A glutamate at the start of a helix, just beyond a tight glycine turn, is the landmark of this site on Mini-ribonuclease 3 from a Clostridiales bacterium. It offers a negative charge right beside a stretch of hydrophobic surface, and the binder facing it is a nanobody.

The target: MKEYSPLELAFLGDAIHTLFVREYVLENFNKPMNEIHRICSHYCSATHQSEVLANLTLTDDEAEIVRRARNAKAKHTAKNAEVKDYKFATAFEALIAYLSLNGKEERLQEVLHLSVK

The starting nanobody: QVQLQESGGGLVQPGGSLRLSCAASGFTFLLMYFRWYRQAPGEEREFVAFITSLFGVTNYADSVKGRFTISRDNGKNTLYLQMNSLKPEDTAVYFCVAYYSPNKKSWGQGTQVTVSS

Predicted structure:
């Protein structure tokens, strides 16, 4: 399996989390599409992802991936989010991809569902 | 609600091959992960094979390694178990199991595989 950098993991994890959130919102909300987009934007926001990560109890391997992703350099600046939230959101997304690529399916499901609780 | 339909079971001579299928519906197939289990008469249900969501990482029971291959076709929403070099001890009802939420899973109704001279 290719070994991805923390930013590459976050790149993949963004897609994974977005896919999950979209399916979750469509399944659980009976709303017009403009409202569906707004709800999805909330769950996928840097602020929300940061809050979810802050409330997780991490295993040692998870904590290492999170630490590396928080400390990774990024060329992108999020105009509507604090720098802390952006770094934590990147780490949350990297964690999602890490769990998926390493076959940690039960933990992945747990983390994903906590993100919409 | 996730629904599963197995097919492809039957009677085969030792050394033969069968391909089991499990068609899944009712949830985003890409986000589900799967196991195959089998149960012989009078015995406990036994793990056979596992495949992850998204990237399809696999794992097998020792008794079937090298003979059985689990796979998924995300375009057809179908899980497969290719069974080669079949032995009489592989005789069992085979079940697919889909996992799509913490503590939630769906079982197929099973398909009979009989390996006999």
């Amino acid at each position: 399996m290719k070994e991805y950098s923390p930013l590459e993991l976050a790149f993949l994890g963004d897609a994974i989390h977005t896919l999950f959130v979209r399916e979750y919102v469509l399944e659980n909300f009976n709303k017009p599409m403009n409202e569906i987009h707004r709800i999805c934007s909330h769950y996928c926001s840097a602020t929300h992802q940061s809050e979810v990560l802050a409330n997780l109890t991490l295993t040692d391997d998870e904590a290492e991936i999170v630490r590396r992703a928080r400390n990774a350099k990024a060329k992108h600046t999020a105009k509507n989010a604090e720098v802390k939230d952006y770094k934590f959101a990147t780490a949350f997304e990297a964690l999602i991809a890490y769990l998926s690529l390493n076959g940690k399916e039960e933990r992945l499901q747990e983390v994903l569902h906590l993100s919409v609780k | 609600q996730v629904q599963l339909q197995e097919s492809g079971g039957g009677l085969v001579q030792p050394g033969g091959s069968l391909r089991l299928s499990c068609a899944a519906s009712g949830f985003t197939f890409l986000l589900m992960y799967f196991r195959w289990y089998r149960q012989a008469p009078g015995e406990e249900r036994e793990f056979v094979a596992f495949i992850t969501s998204l990237f399809g990482v696999t794992n097998y029971a020792d008794s079937v390694k090298g003979r059985f291959t689990i796979s998924r076709d995300n375009g057809k929403n179908t899980l497969y178990l290719q069974m080669n070099s079949l032995k009489p001890e592989d005789t069992a009802v085979y079940f697919c199991v889909a996992y799509y939420s913490p503590n939630k899973k769906s079982w197929g109704q099973g398909t009979q595989v009989t390996v006999s001279s």

Residues are numbered sequentially along each chain, with no antibody scheme applied. The glutamate is the target's E105, and the nanobody meets it with Y33 from CDR1 and F50, T52 and S53 from CDR2. The rest of CDR1 reaches toward the target's L19 and E23, the tip of CDR2 covers I16, S100 and L101, and CDR3 lies along Q109 and H113.

All structures here are predicted, and every outcome comes from comparing how the modelled interfaces score, with nothing measured. Each round makes a swap in the nanobody and compares it with the reference, the best design so far.

Round 1, L54P, scores far below the starting design. L54 sits in CDR2 against the target's I16, and with proline there the nanobody has no reliable predicted placement. Proline shortens the hydrophobic side chain and restricts the backbone, and either change could be responsible.

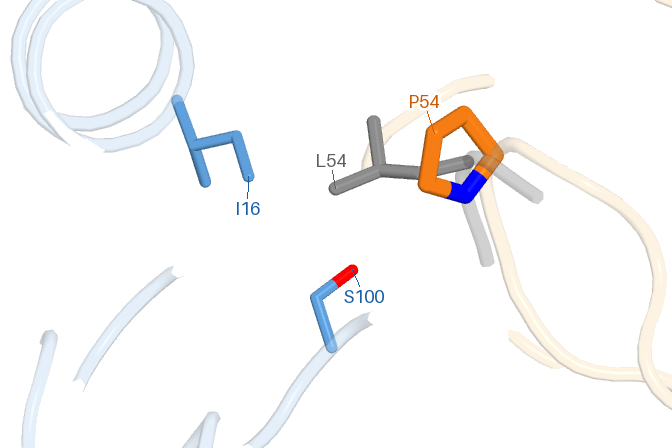
L54P laid onto the earlier pose near the target's I16 and S100, with the old side chain gray, the new one orange and target residues blue. Here and below, any dashes link polar atoms that lie close in one sampled model; some don't hold up in repeat predictions, and the text doesn't count them.

Round 2, F29N, scores above the start and becomes the reference. F29 in CDR1 has no consistent contact, and asparagine only grazes the target's E23. The larger changes are next door: the binder's T28 gives up its hydrogen bond and packing with E23, while L31 shifts from the target's L19 to F20. The benefit may come from the loop settling differently, though the contacts do not clearly explain it.

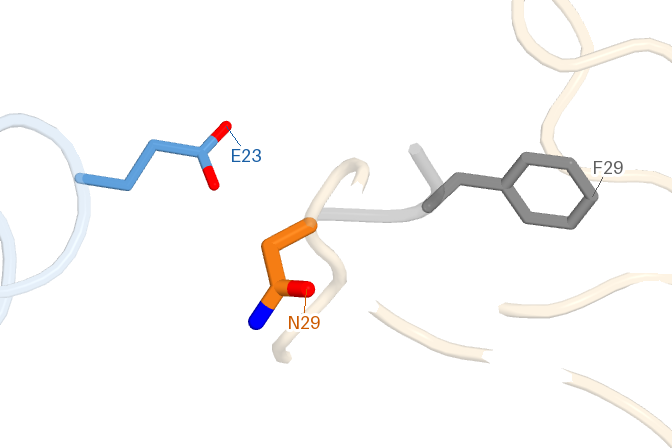
F29N beside the target's E23, with the old binder laid onto the new pose.

Round 3, P102L, is computed to be strongly unfavorable. The CDR3 proline rests against the target's Q109 and H113, whereas leucine touches E110 and H113. The binder's Y33 also loses Q109, and S101 loses its backbone hydrogen bond to that residue. Proline's rigid ring probably holds the loop in a shape that keeps Q109 engaged.

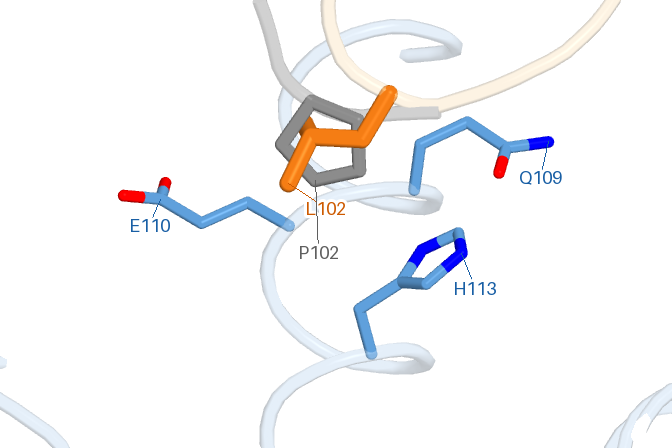
P102L with the target's Q109, E110 and H113.

Round 4, S101T, scores below the reference. Both serine and threonine lean on the target's H113, but only serine makes the backbone hydrogen bond to Q109. Threonine's extra methyl branches off close to the main chain, where it may nudge the loop out of line.

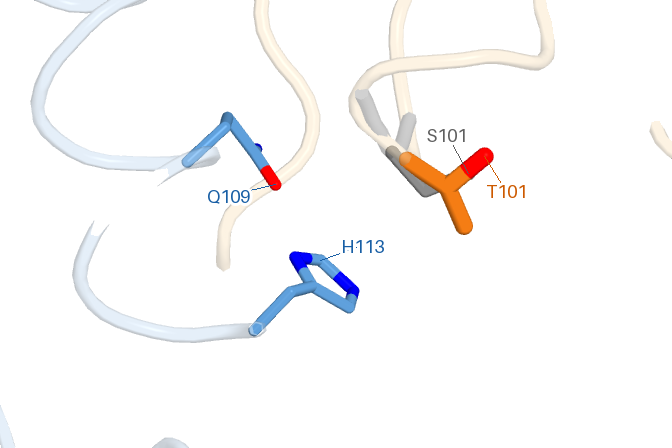
S101T with the target's Q109 and H113.

Round 5, Y33F, is computed to be favorable and is carried forward. The CDR1 ring lies against the target's E105, E106 and Q109 with or without its hydroxyl. Around it, the binder's R35 gains a salt bridge to E106 and F50 comes into contact with E105. The tyrosine makes no hydrogen bond to the target, so dropping its hydroxyl plausibly costs little and leaves room for the arginine to reach its partner.

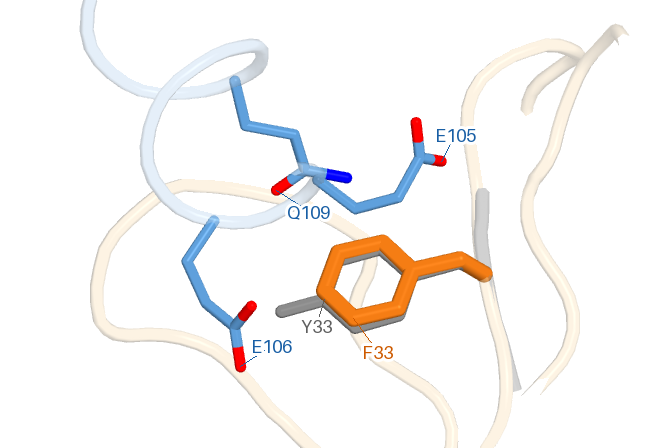
Y33F with the target's E105, E106 and Q109.

Round 6, F55M, scores below the new reference. At the tip of CDR2, phenylalanine spans the target's I16, S100 and L101, while methionine keeps only L101. The binder's L31 picks up the target's L112, but that does not compensate. This patch seems to suit a broad ring better than a thin, flexible chain.

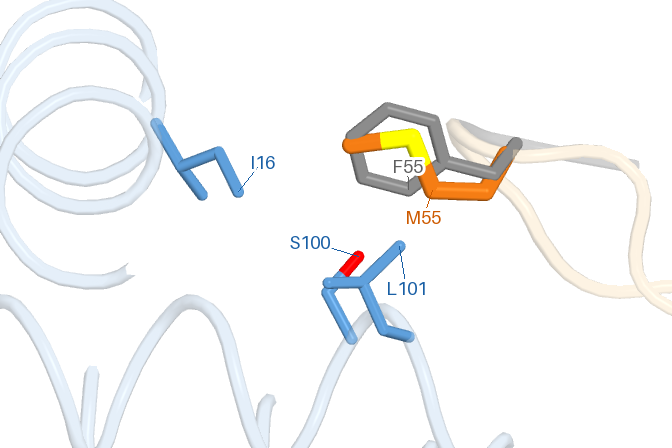
F55M with the target's I16, S100 and L101.

Round 7, L31Y, scores about level with the reference, so leucine stays. L31 in CDR1 touches the target's F20 and makes a backbone hydrogen bond to Q109. Tyrosine keeps both, extends to L19 and L112, and hydrogen-bonds to the backbone of I16 and F20, while the binder's F27 loses the target's E27. The added contacts bring no net gain, perhaps because burying a hydroxyl has a price of its own.

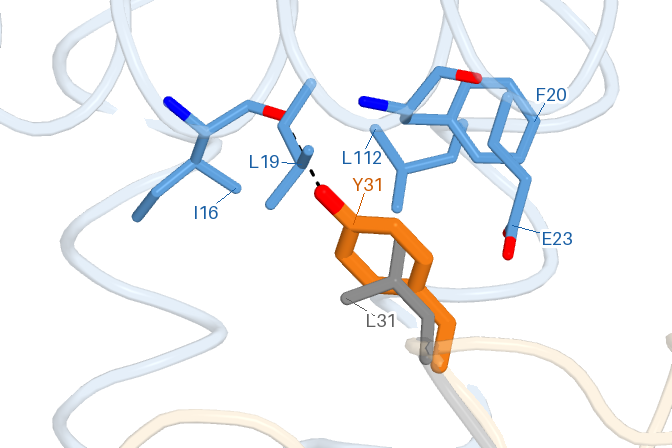
L31Y among the target's I16, L19, F20, E23 and L112.

Round 8, T52S, scores above the reference and replaces it. Threonine in CDR2 touches the target's G103 and E105, and serine keeps only E105. The binder's V57 takes over at G103, and over in CDR1, L30 lets go of the target's E23. Removing a methyl may allow CDR2 to sit more snugly against the glycine turn.

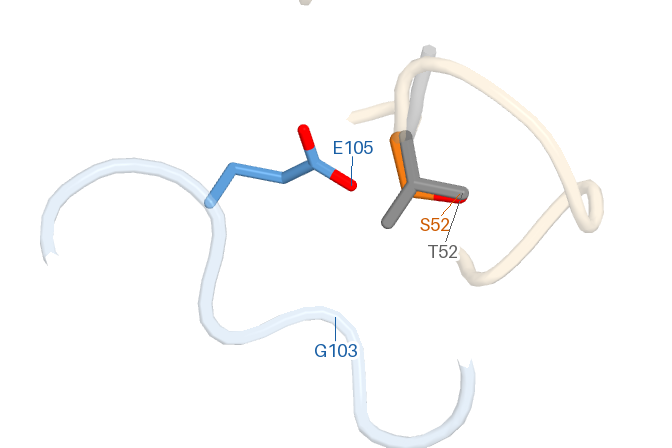
T52S with the target's G103 and E105.

Round 9, F27L, is computed to be roughly neutral and is not kept. The binder's F27 rests on the target's E27, which leucine only brushes, and the binder's L30 regains E23. Either these changes offset each other or this edge of the interface matters little.

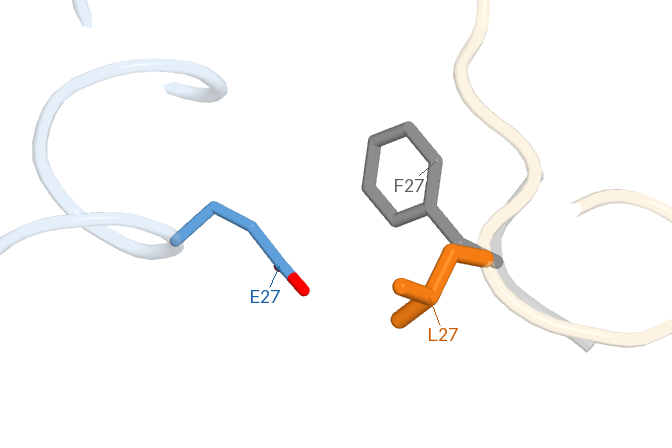
The binder's F27L beside the target's E27.

Round 10, L31K, scores far below the reference. Leucine's contact with the target's F20 and its backbone bond to Q109 give way to a complex with no dependable pose. The surroundings are largely hydrophobic, and lysine would probably have to bury its charge there, even with the target's E23 nearby.

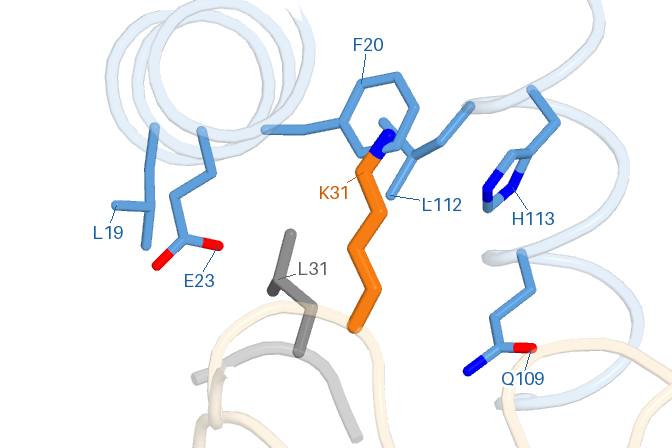
L31K laid onto the earlier pose, near the target's L19, F20, E23, Q109, L112 and H113.

Round 11, L31F, is computed to be favorable and gives a new reference. Where leucine reaches F20, phenylalanine fills the pocket formed by the target's I16, L19, F20 and L112, and the backbone bond to Q109 survives. The binder's L30 also returns to E23. A large, wholly nonpolar ring appears to be a good match for this space between helices.

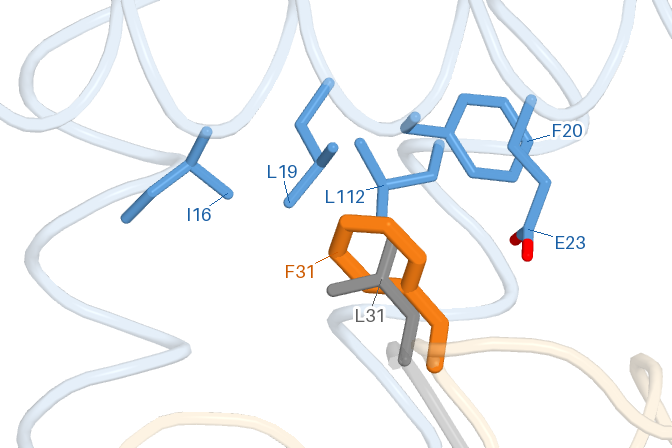
L31F among the target's I16, L19, F20, E23 and L112.

Round 12, L54S, is computed to be strongly unfavorable. Leucine's contact with the target's I16 is again at stake, and again the prediction cannot place the nanobody with confidence. Serine does not constrain the backbone as proline does, so the simplest reading of both swaps is that this position needs leucine's hydrophobic reach.

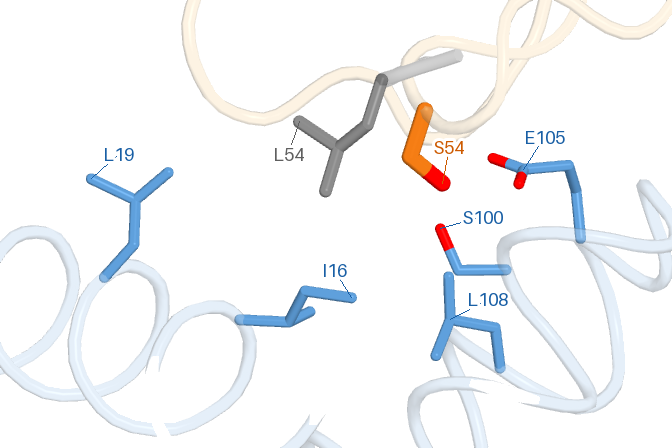
L54S laid onto the earlier pose, near the target's I16, L19, S100, E105 and L108.

Round 13, F31Y, scores below the reference. Tyrosine retains the target's L19, F20 and L112 and the bond to Q109, but trades packing against I16 for hydrogen bonds to the backbone of I16 and F20. The hydroxyl is the only chemical difference, and those bonds apparently do not repay the cost of stripping away its water and fitting it in. That agrees with tyrosine merely tying leucine earlier.

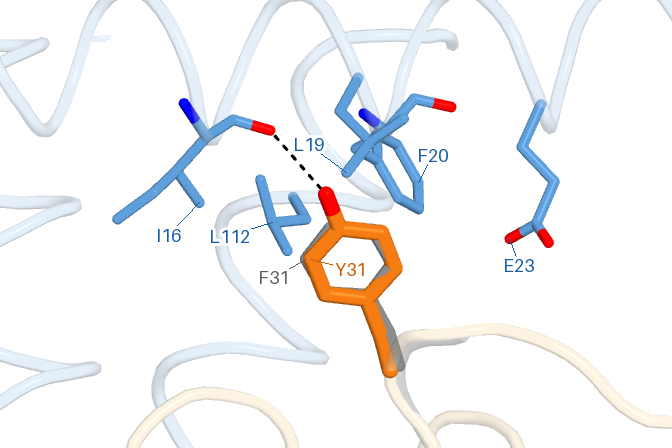
F31Y among the target's I16, L19, F20, E23 and L112.

Round 14, N29Y, scores about the same as the reference, and asparagine remains. Tyrosine turns a glancing touch on the target's E23 into real packing, with no computed benefit. Since an aromatic ring is tolerated here, the earlier gain from F29N cannot simply be put down to a preference for small side chains.

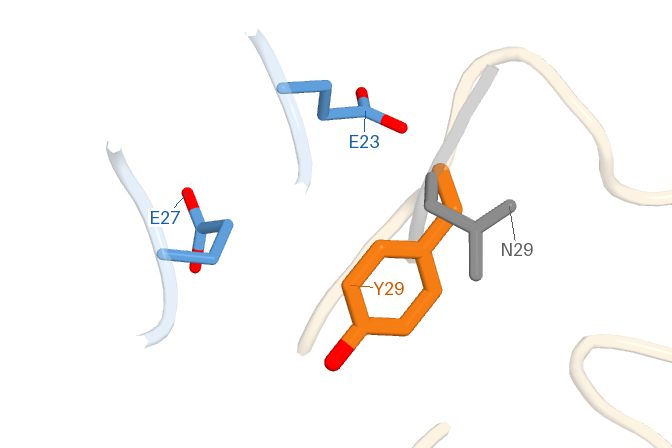
N29Y with the target's E23 and E27.

Round 15, S52Y, scores far below the reference. Serine tucks against the target's E105, and the tyrosine variant has no convincing pose at all. Serine also beats threonine here, so the likely explanation is a shortage of room beside the glycine turn.

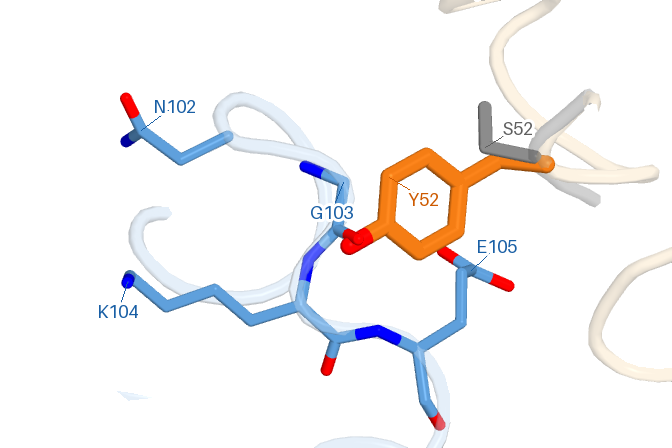
S52Y laid onto the earlier pose, near the target's N102, G103, K104 and E105.

Round 16, S53P, is computed to be unfavorable. S53 in CDR2 hydrogen-bonds to the target's E105 through both its backbone and its side chain. Proline still touches the glutamate, but has neither an amide hydrogen nor a hydroxyl to donate, which probably accounts for the drop.

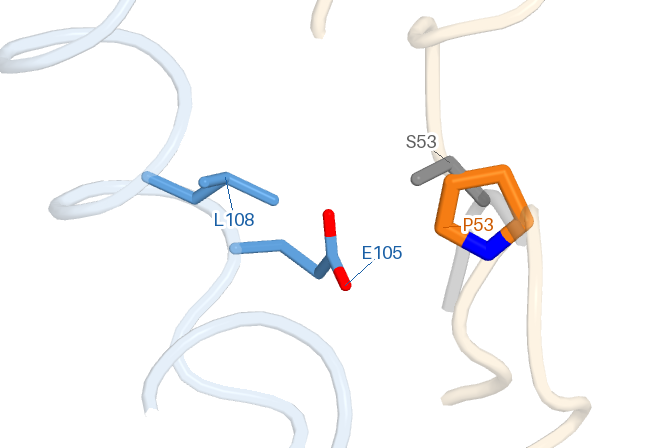
S53P with the target's E105 and L108.

Round 17, S53H, also scores below the reference. Histidine can donate hydrogen bonds in principle, yet it loses serine's bonds and hardly reaches the target's E105. The position seems to need a donor short enough to let backbone and side chain meet the carboxylate together.

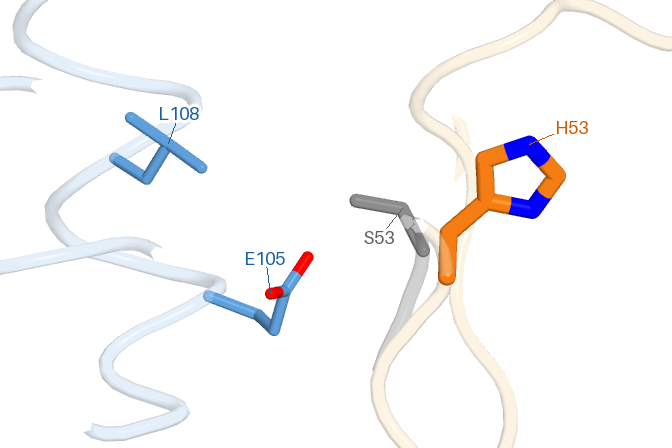
S53H with the target's E105 and L108.

Round 18, F31G, is computed to be strongly unfavorable. Glycine preserves the backbone hydrogen bond to the target's Q109 but gives up the packing against I16, L19, F20 and L112. An empty pocket is the likely cause, perhaps along with a floppier loop, and the backbone bond alone does not make up for it.

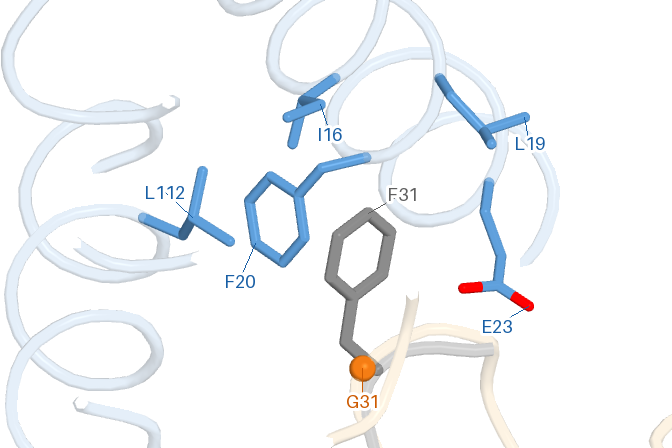
F31G among the target's I16, L19, F20, E23 and L112.

The best design overall is the reference from round 11, carrying F29N/L31F/Y33F/T52S. It scores far above the starting nanobody and has a confidently predicted interface, although whether it really binds is unknown.

Its sequence: QVQLQESGGGLVQPGGSLRLSCAASGFTNLFMFFRWYRQAPGEEREFVAFISSLFGVTNYADSVKGRFTISRDNGKNTLYLQMNSLKPEDTAVYFCVAYYSPNKKSWGQGTQVTVSS

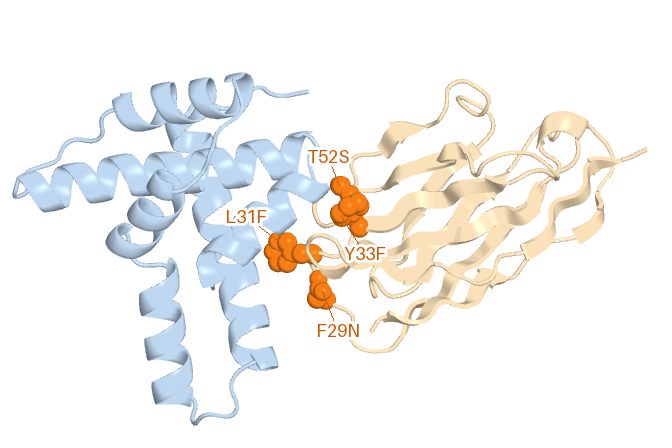
The whole final complex, with the target pale blue, the nanobody pale orange and the side chains that differ from the start shown as orange spheres.

The predictions favor a binder that covers this target's hydrophobic surface with well-sized nonpolar side chains. Phenylalanine at binder position 31 fills the pocket of I16, L19, F20 and L112, leucine at 54 sits on I16, and phenylalanine at 55 spreads across I16, S100 and L101. Charge or an empty space at 31, and serine or proline at 54, carry the heaviest computed penalties on this side. Even an added hydroxyl at 31 is a step back.

Around the target's E105, the predictions favor a close, economical fit. Serine at binder position 52 suits the tight turn, where bulk should be avoided, and serine at 53 supplies hydrogen bonds that proline and histidine do not. Phenylalanine at 33 lies across E105, E106 and Q109, with the binder's R35 pairing with E106 alongside.

The target's Q109 is held by backbone hydrogen bonds from the binder's F31, Y99 and S101, and the modelled interface is best with CDR3's serine at 101 and proline at 102 left in place. Binder positions 27 and 29, at the rim, look more forgiving, and extra packing there is not by itself predicted to strengthen binding.